A phenylalanine on a strand of FlhE, a flagellar protein from Gammaproteobacteria, offers its ring to the nanobody followed here, with polar loop residues nearby. Every structure and effect described is a prediction, with no binding measurements behind it.

The target sequence is: MKKIVKLTTWAAAVLLAQASLAATTDSWTSNKLAPNVVIAQTENSNFYTTPISVPKGALITTVSWDVGLYDNGAAGQFFTVCYARRYTTSYDICYDLTNMRVGSTTLFKGLDAKGQFKITGVLSGGTYPVYPRHRNTITVEYQY

The starting nanobody is: EVQLVESGGGLVQAGGSLRLSCVASGISIKYSIMAWYRQPPGNERDWVATILQETTKYADSVKGRFTVSRDNAKNTLYLQMNSLEPEDTATYYCWDLFAKIWGQGTLVTVSS

Computed backbone of the complex, before any changes:
Amino acid sequence: MKKIVKLTTWAAAVLLAQASLAATTDSWTSNKLAPNVVIAQTENSNFYTTPISVPKGALITTVSWDVGLYDNGAAGQFFTVCYARRYTTSYDICYDLTNMRVGSTTLFKGLDAKGQFKITGVLSGGTYPVYPRHRNTITVEYQY
Amino acid sequence: EVQLVESGGGLVQAGGSLRLSCVASGISIKYSIMAWYRQPPGNERDWVATILQETTKYADSVKGRFTVSRDNAKNTLYLQMNSLEPEDTATYYCWDLFAKIWGQGTLVTVSS
């Protein structure tokens, strides 16, 4: 009598290997002329509309930026990038760009890639109005 | 309702110190740009200090003497004022730049 006390444990390992399929990644970039600043200590923002081509369910991986300084002699220049969730107008998650005007962050990682961004500058001191020629650039990387 | 309420003002001798507080309610200050201003009697409101997260900037007239800080758990902004001079006499105001609201102010009087 042949007997088959064969235990098969290899099927479970094969199924787990499929869970690591690489996500599709993509990005979008937008730049805008930095805002004119007429009055010190005011919010001056570029608003960046997320492209309609970003898929539903996509999640942010990395946000990067290139933000220029104003050359009007302002001793205090503060910059932020802020995120608003889809279906809200509240930009309530922010990263401080002030000391790294070209850089990247993972602060927004895992948030809905269809949310919106703004980059804000606030100046203290210096001469007004200032009409900058530089552009503020954002790049949003995401996966889906 | 959204409010900023300053406290800690009072009469102090020249060379003394005070700590001002600004308690926010109805909003979080964690991601906002917060500032202190002061209005000397009969004068315009002058910028004193600004804070964004850990980054601070100061007017030249207060550098080295004043320190702005915050406690996010208490939703409170602080101004530590050391080596006070009679010229520091003013009403001190807290400003939340993103919410666009002022506090009511707290009077600081520095006597000789």

Numbering is sequential along each chain, without an antibody scheme. The binder's CDR2 covers that ring, target Phe78, while its CDR3 meets target Gln41 and Glu43. Each candidate is built on and compared with the incumbent, the best design so far. Edits always refer to the binder.

We begin with I33T+L97N+F98L. Binder Ile33, in CDR1, rests on target Val122. In CDR3, Leu97 touches target Gln41, Glu43 and Val122, and Phe98 touches Glu43. Should these edits be made, predicted recognition deteriorates sharply, and no reliable binding mode emerges. Putting polar groups at both contacts with Val122 may be costly, though the edits cannot be separated.

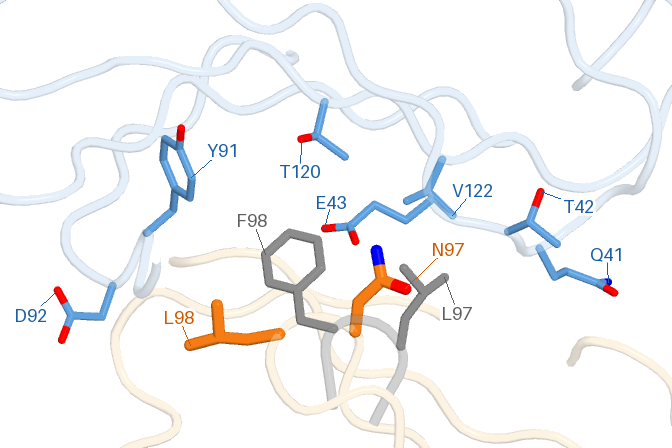
L97N and F98L near target Gln41, Glu43 and Val122, with old side chains gray, new ones orange and target residues blue. Dashes in these pictures mark polar contacts in a single prediction; the text counts only contacts that most of the models share.

Next comes K30G+I33R+T55S. Binder Lys30 has no lasting contact, Ile33 meets target Val122, and CDR2's Thr55 lies against target Phe78 and Thr98 while hydrogen bonding to Asp96 and Asn99. Here is what the trio does: it lowers predicted affinity greatly, leaving the pose uncertain. Charged arginine is plausibly a poor partner for valine.

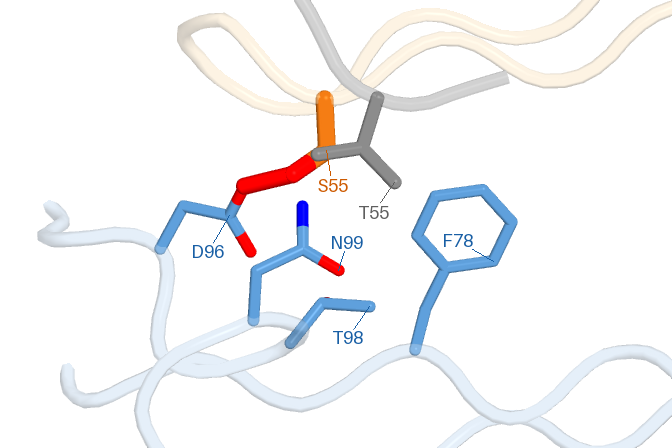
T55S beside target Phe78, Asp96, Thr98 and Asn99.

Q53S+T55S pairs that serine with an edit to binder Gln53, which hydrogen bonds to the backbone of target Cys94. The short version: likely no change in binding, so the incumbent stays. Ser53 gives up the bond and leans on target Asp96. Ser55 keeps threonine's contacts, suggesting that the hydroxyl matters more than the methyl.

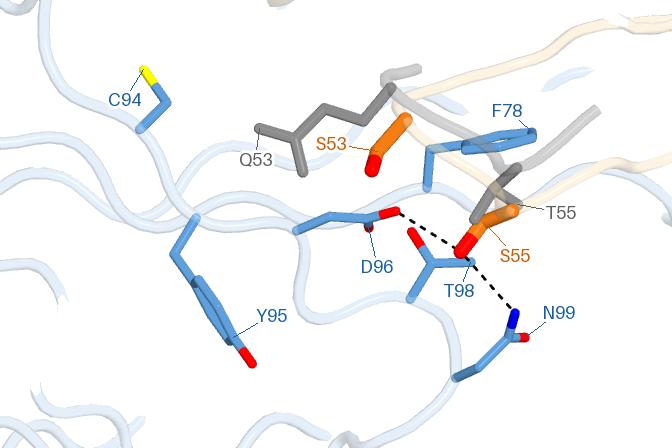
Q53S and T55S near target Phe78, Cys94, Asp96 and Asn99.

T50V+L52Y alters two CDR2 residues touching target Phe78. Binder Thr50 also hydrogen bonds to target Gln41, and Leu52 reaches target Thr80 and Asp96. With this pair, the binder is predicted to hold far less firmly and finds no convincing pose. Valine cannot make threonine's side-chain bond, and tyrosine may be too bulky.

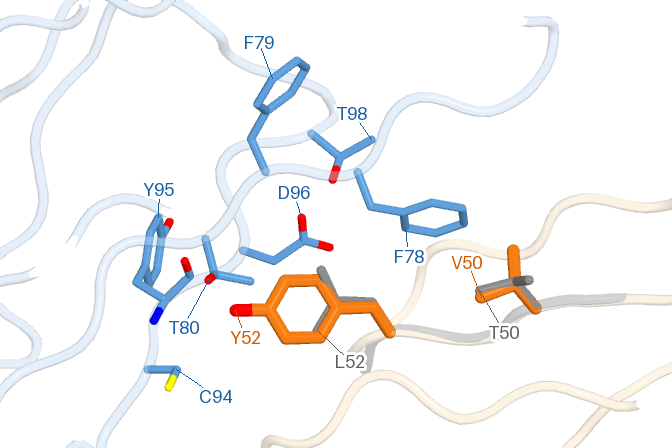
T50V and L52Y, overlaid on the incumbent's pose, near target Phe78, Thr80 and Asp96.

In T50E+T56D+F98W, binder Thr50 is the partner of target Gln41 and Phe78, Thr56 grazes Phe78, and Phe98 meets target Glu43. This candidate falls far below the incumbent in predicted binding, without a trustworthy pose. Two new carboxylates near an aromatic ring and target Asp96 may be unwelcome, as may the larger tryptophan.

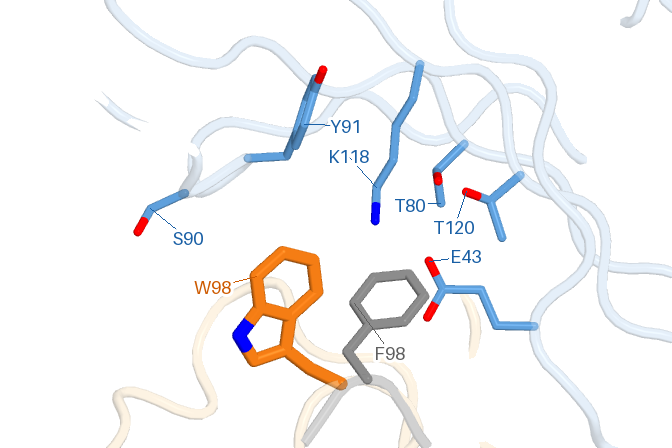
F98W, overlaid on the incumbent's pose, near target Glu43, Tyr91 and Lys118.

Y31R+T55E+F98L replaces CDR1's Tyr31, which lies along target Asp92, Ile93 and Cys94, together with Thr55 and Phe98, the partners of target Asp96 and Glu43 respectively. Should these edits be made, recognition is expected to deteriorate severely. The pose is unresolved, but glutamate could repel Asp96 where a hydroxyl bonded to it.

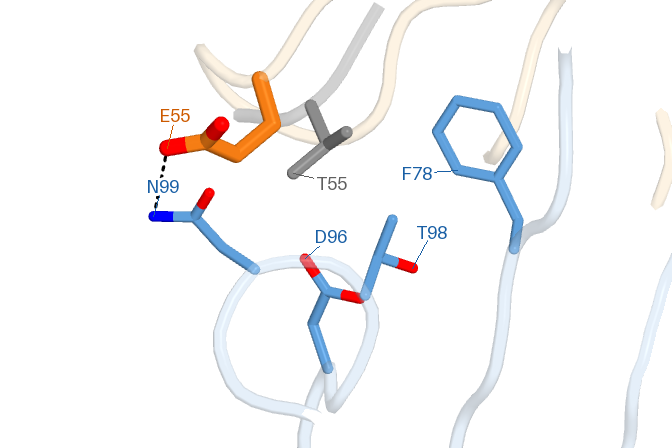
T55E near target Phe78, Asp96 and Asn99.

L52F+T55S revisits two binder residues that both touch target Phe78 and Asp96. The pair lowers predicted affinity, and no dependable pose remains. Because Ser55 is tolerated alongside Ser53, suspicion falls on Phe52, whose rigid ring may fit less well than leucine.

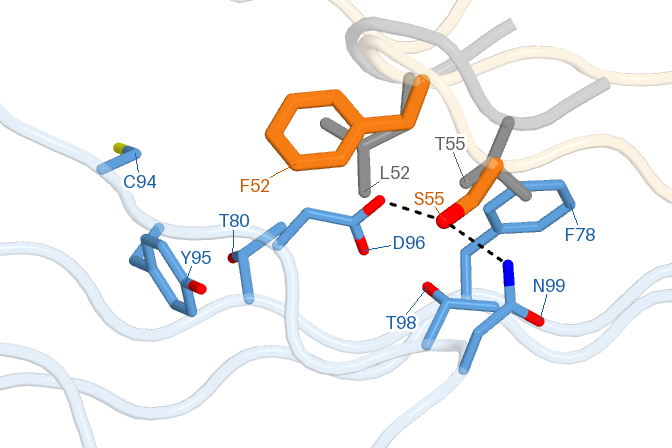
L52F and T55S near target Phe78, Thr80 and Asp96.

I51L+L97S changes CDR2's Ile51, which has no regular contact, and Leu97, which spans target Gln41, Glu43 and Val122. In short, binding is likely better, and this becomes the incumbent. Ser97 touches Glu43, and Leu51 brushes target Phe78. Binder Ile33 gains Phe78 and framework Trp47 gains target Ala75 and Gly76, while binder Phe98 leaves Glu43. A small polar side chain may let the binder settle closer to this loop, though either edit could be responsible.

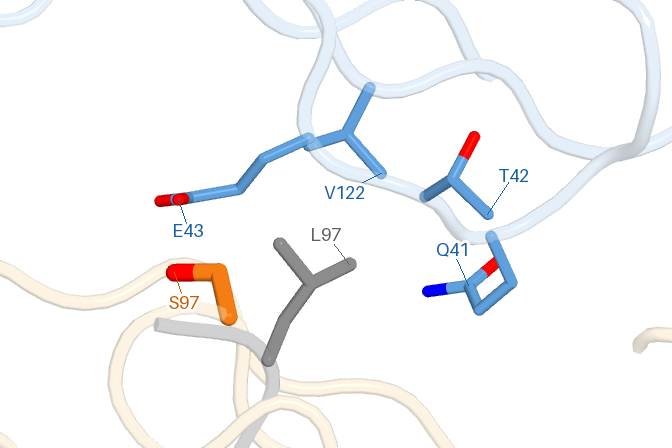
L97S beside target Gln41, Glu43 and Val122.

Now consider I33S+T56W+W95N. Binder Ile33 currently touches target Phe78, Thr80 and Val122, Thr56 skims Phe78, and CDR3's Trp95 rests on target Gln41 and Val122. With these edits, the modelled grip is much weaker and the placement unreliable. Once again, two nonpolar contacts with Val122 turn polar together, which probably leaves that patch poorly covered.

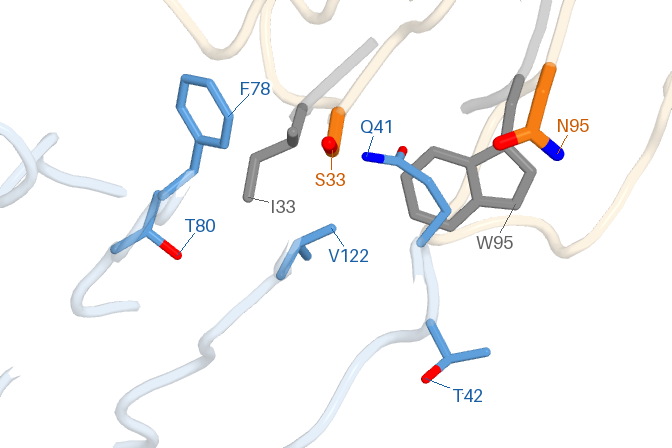
I33S and W95N near target Gln41, Phe78 and Val122.

L52F+Q53A+S97G acts on binder Leu52 over target Phe78, Gln53 at the backbone of target Cys94, and Ser97 at target Glu43. The candidate greatly underperforms the incumbent in predicted binding and has no credible pose. Phe52 is again suspect, and glycine may also loosen CDR3.

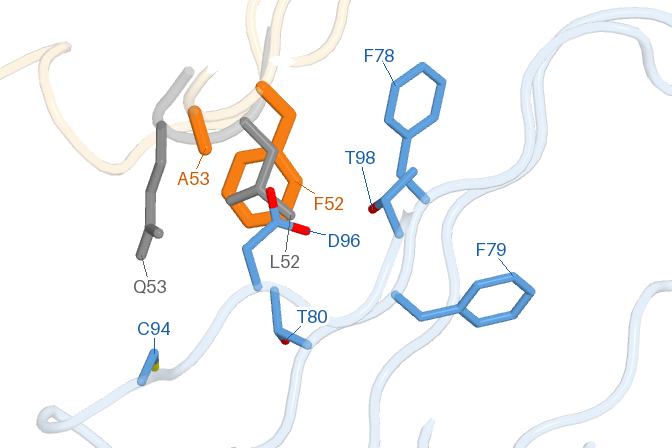
L52F and Q53A near target Phe78, Thr80, Cys94 and Asp96.

L52A+T56V+S97N edits the same leucine and serine, plus binder Thr56 at the edge of target Phe78. Should it be made, computed recognition drops steeply, with no settled pose. Alanine probably leaves a gap over Phe78, and asparagine may crowd the Glu43 loop.

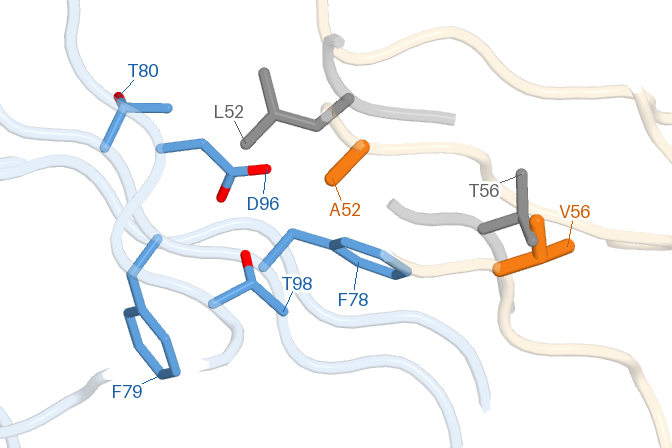
L52A and T56V near target Phe78, Thr80 and Asp96.

In S28D+W95V+F98I, CDR1's Ser28 has no stable contact, Trp95 touches target Gln41 and Val122, and Phe98 now sits on target Cys94. These edits raise predicted affinity greatly, making a new incumbent. Val95 keeps Gln41, Ile98 meets target Glu43, and Asp28 stays clear. Binder Ala35 now touches Gln41, Ser97 hydrogen bonds to it, and Thr50 bonds to target Ser124. Meanwhile, binder Tyr31 leaves target Ile93 and Cys94, and Ile33 leaves Phe78. Trading two aromatics for compact nonpolar side chains may make room around Gln41, but no single edit can be credited.

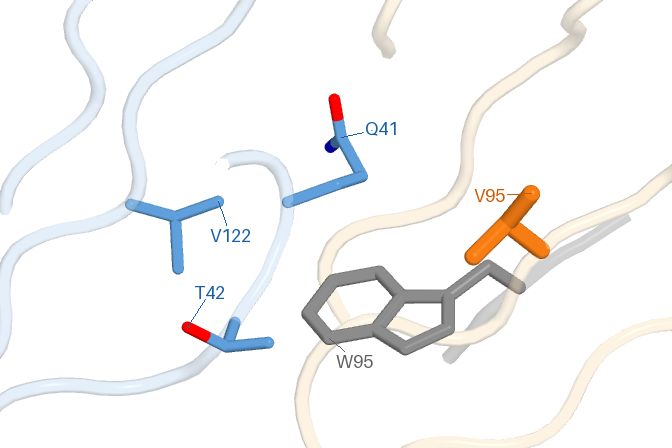
W95V beside target Gln41, Thr42 and Val122.

L52R+T56A replaces binder Leu52, on target Phe78, Thr80 and Asp96, and Thr56, which only brushes Phe78. The short version: likely worse binding. Arg52 keeps Phe78 and Thr80 and forms a salt bridge with Asp96, while Ala56 makes no steady contact. However, binder Thr55 loses its bond to Asp96, and target Gln41 loses its contact with binder Ala35 and its bond to framework Tyr37. The salt bridge seems not to repay the disruption.

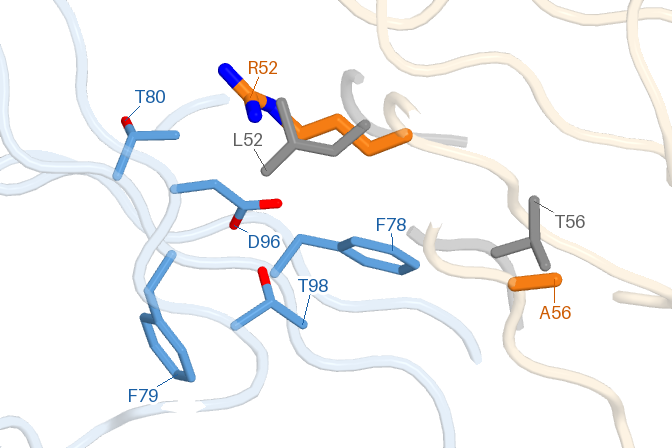
L52R and T56A near target Phe78, Thr80 and Asp96.

Y31K+T56A combines the same edit at binder Thr56, beside target Phe78, with one at Tyr31, now out of regular contact. With these, the binder is expected to hold more firmly, and it becomes the incumbent. Neither new residue steadily touches the target, although binder Thr50 regains a hydrogen bond to target Gln41. The contacts do not explain how, but the result points to Arg52 as the previous candidate's problem.

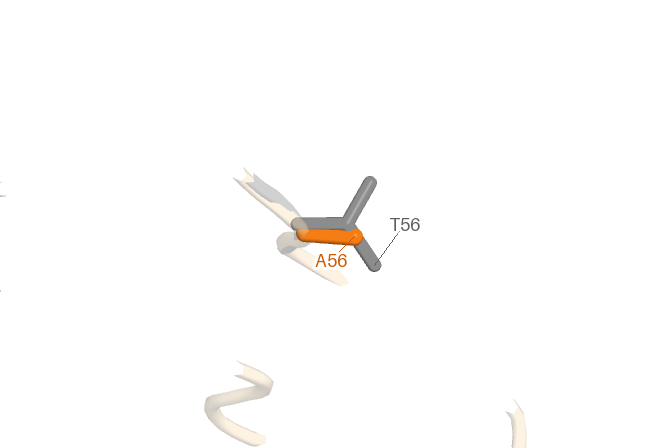
T56A, with no target residue close enough to draw.

L52P+T55N+S97D changes binder Leu52 on target Phe78, Thr55 bonded to target Asp96, and Ser97. That serine now bonds to target Gln41, touches Val122, and pairs backbone to backbone with Glu43. Predicted binding falls far short of the incumbent's, and the pose is doubtful. Proline may distort CDR2, and aspartate brings like charge toward Glu43.

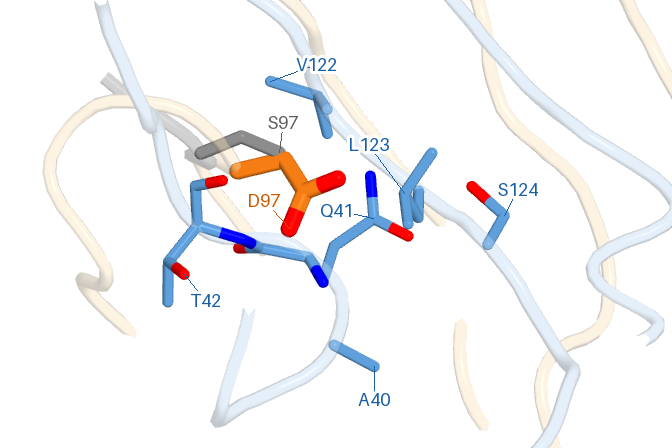
S97D, overlaid on the incumbent's pose, near target Gln41, Thr42 and Val122.

I33Y+A35F enlarges two CDR1 residues, Ile33 on target Val122 and Ala35 on target Gln41. Should both be made, predicted recognition deteriorates greatly, with no reliable pose. The two rings probably overfill a snug space.

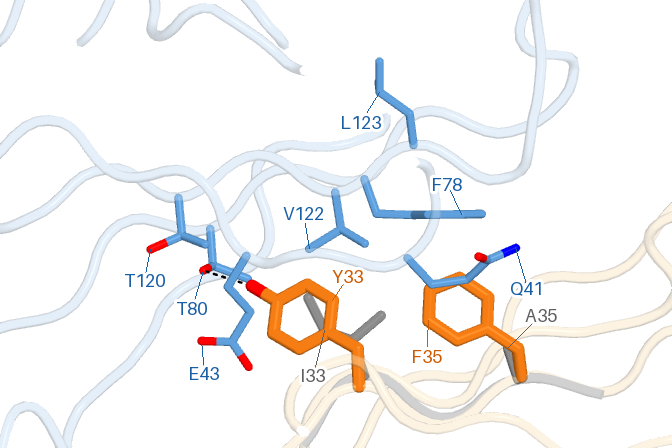
I33Y and A35F near target Gln41, Phe78 and Val122.

The best design overall carries S28D+Y31K+I51L+T56A+W95V+L97S+F98I. It is predicted to bind far better than the start, with a confidently modelled interface.

Its sequence is: EVQLVESGGGLVQAGGSLRLSCVASGIDIKKSIMAWYRQPPGNERDWVATLLQETAKYADSVKGRFTVSRDNAKNTLYLQMNSLEPEDTATYYCVDSIAKIWGQGTLVTVSS

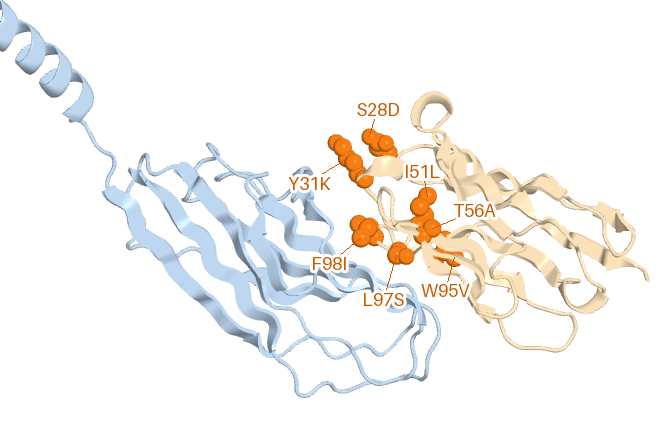
The final complex, with the target pale blue, the binder pale orange and side chains that differ from the start as orange spheres.

For this target, the predictions favor compact side chains and well-placed hydroxyls. Target Gln41 takes hydrogen bonds from binder Tyr37, Thr50 and Ser97, with small nonpolar Ala35 and Val95 alongside. Target Phe78 and Val122 suit aliphatic partners, Leu52 and Ile33 respectively, and target Asp96 suits threonine or serine at binder position 55. Binder Ile98 covers target Glu43, while framework Trp47 lies across target Ala75, Gly76, Ser124 and Gly125.

Since the edits come in groups, the warnings are inferences. The predictions argue against aromatic rings at binder positions 33, 35 and 52, acids at 50, 55 and 97, and polar replacements for Ile33. They also discourage shrinking Leu52 or trading it for a salt bridge at the expense of the surrounding hydrogen bonds.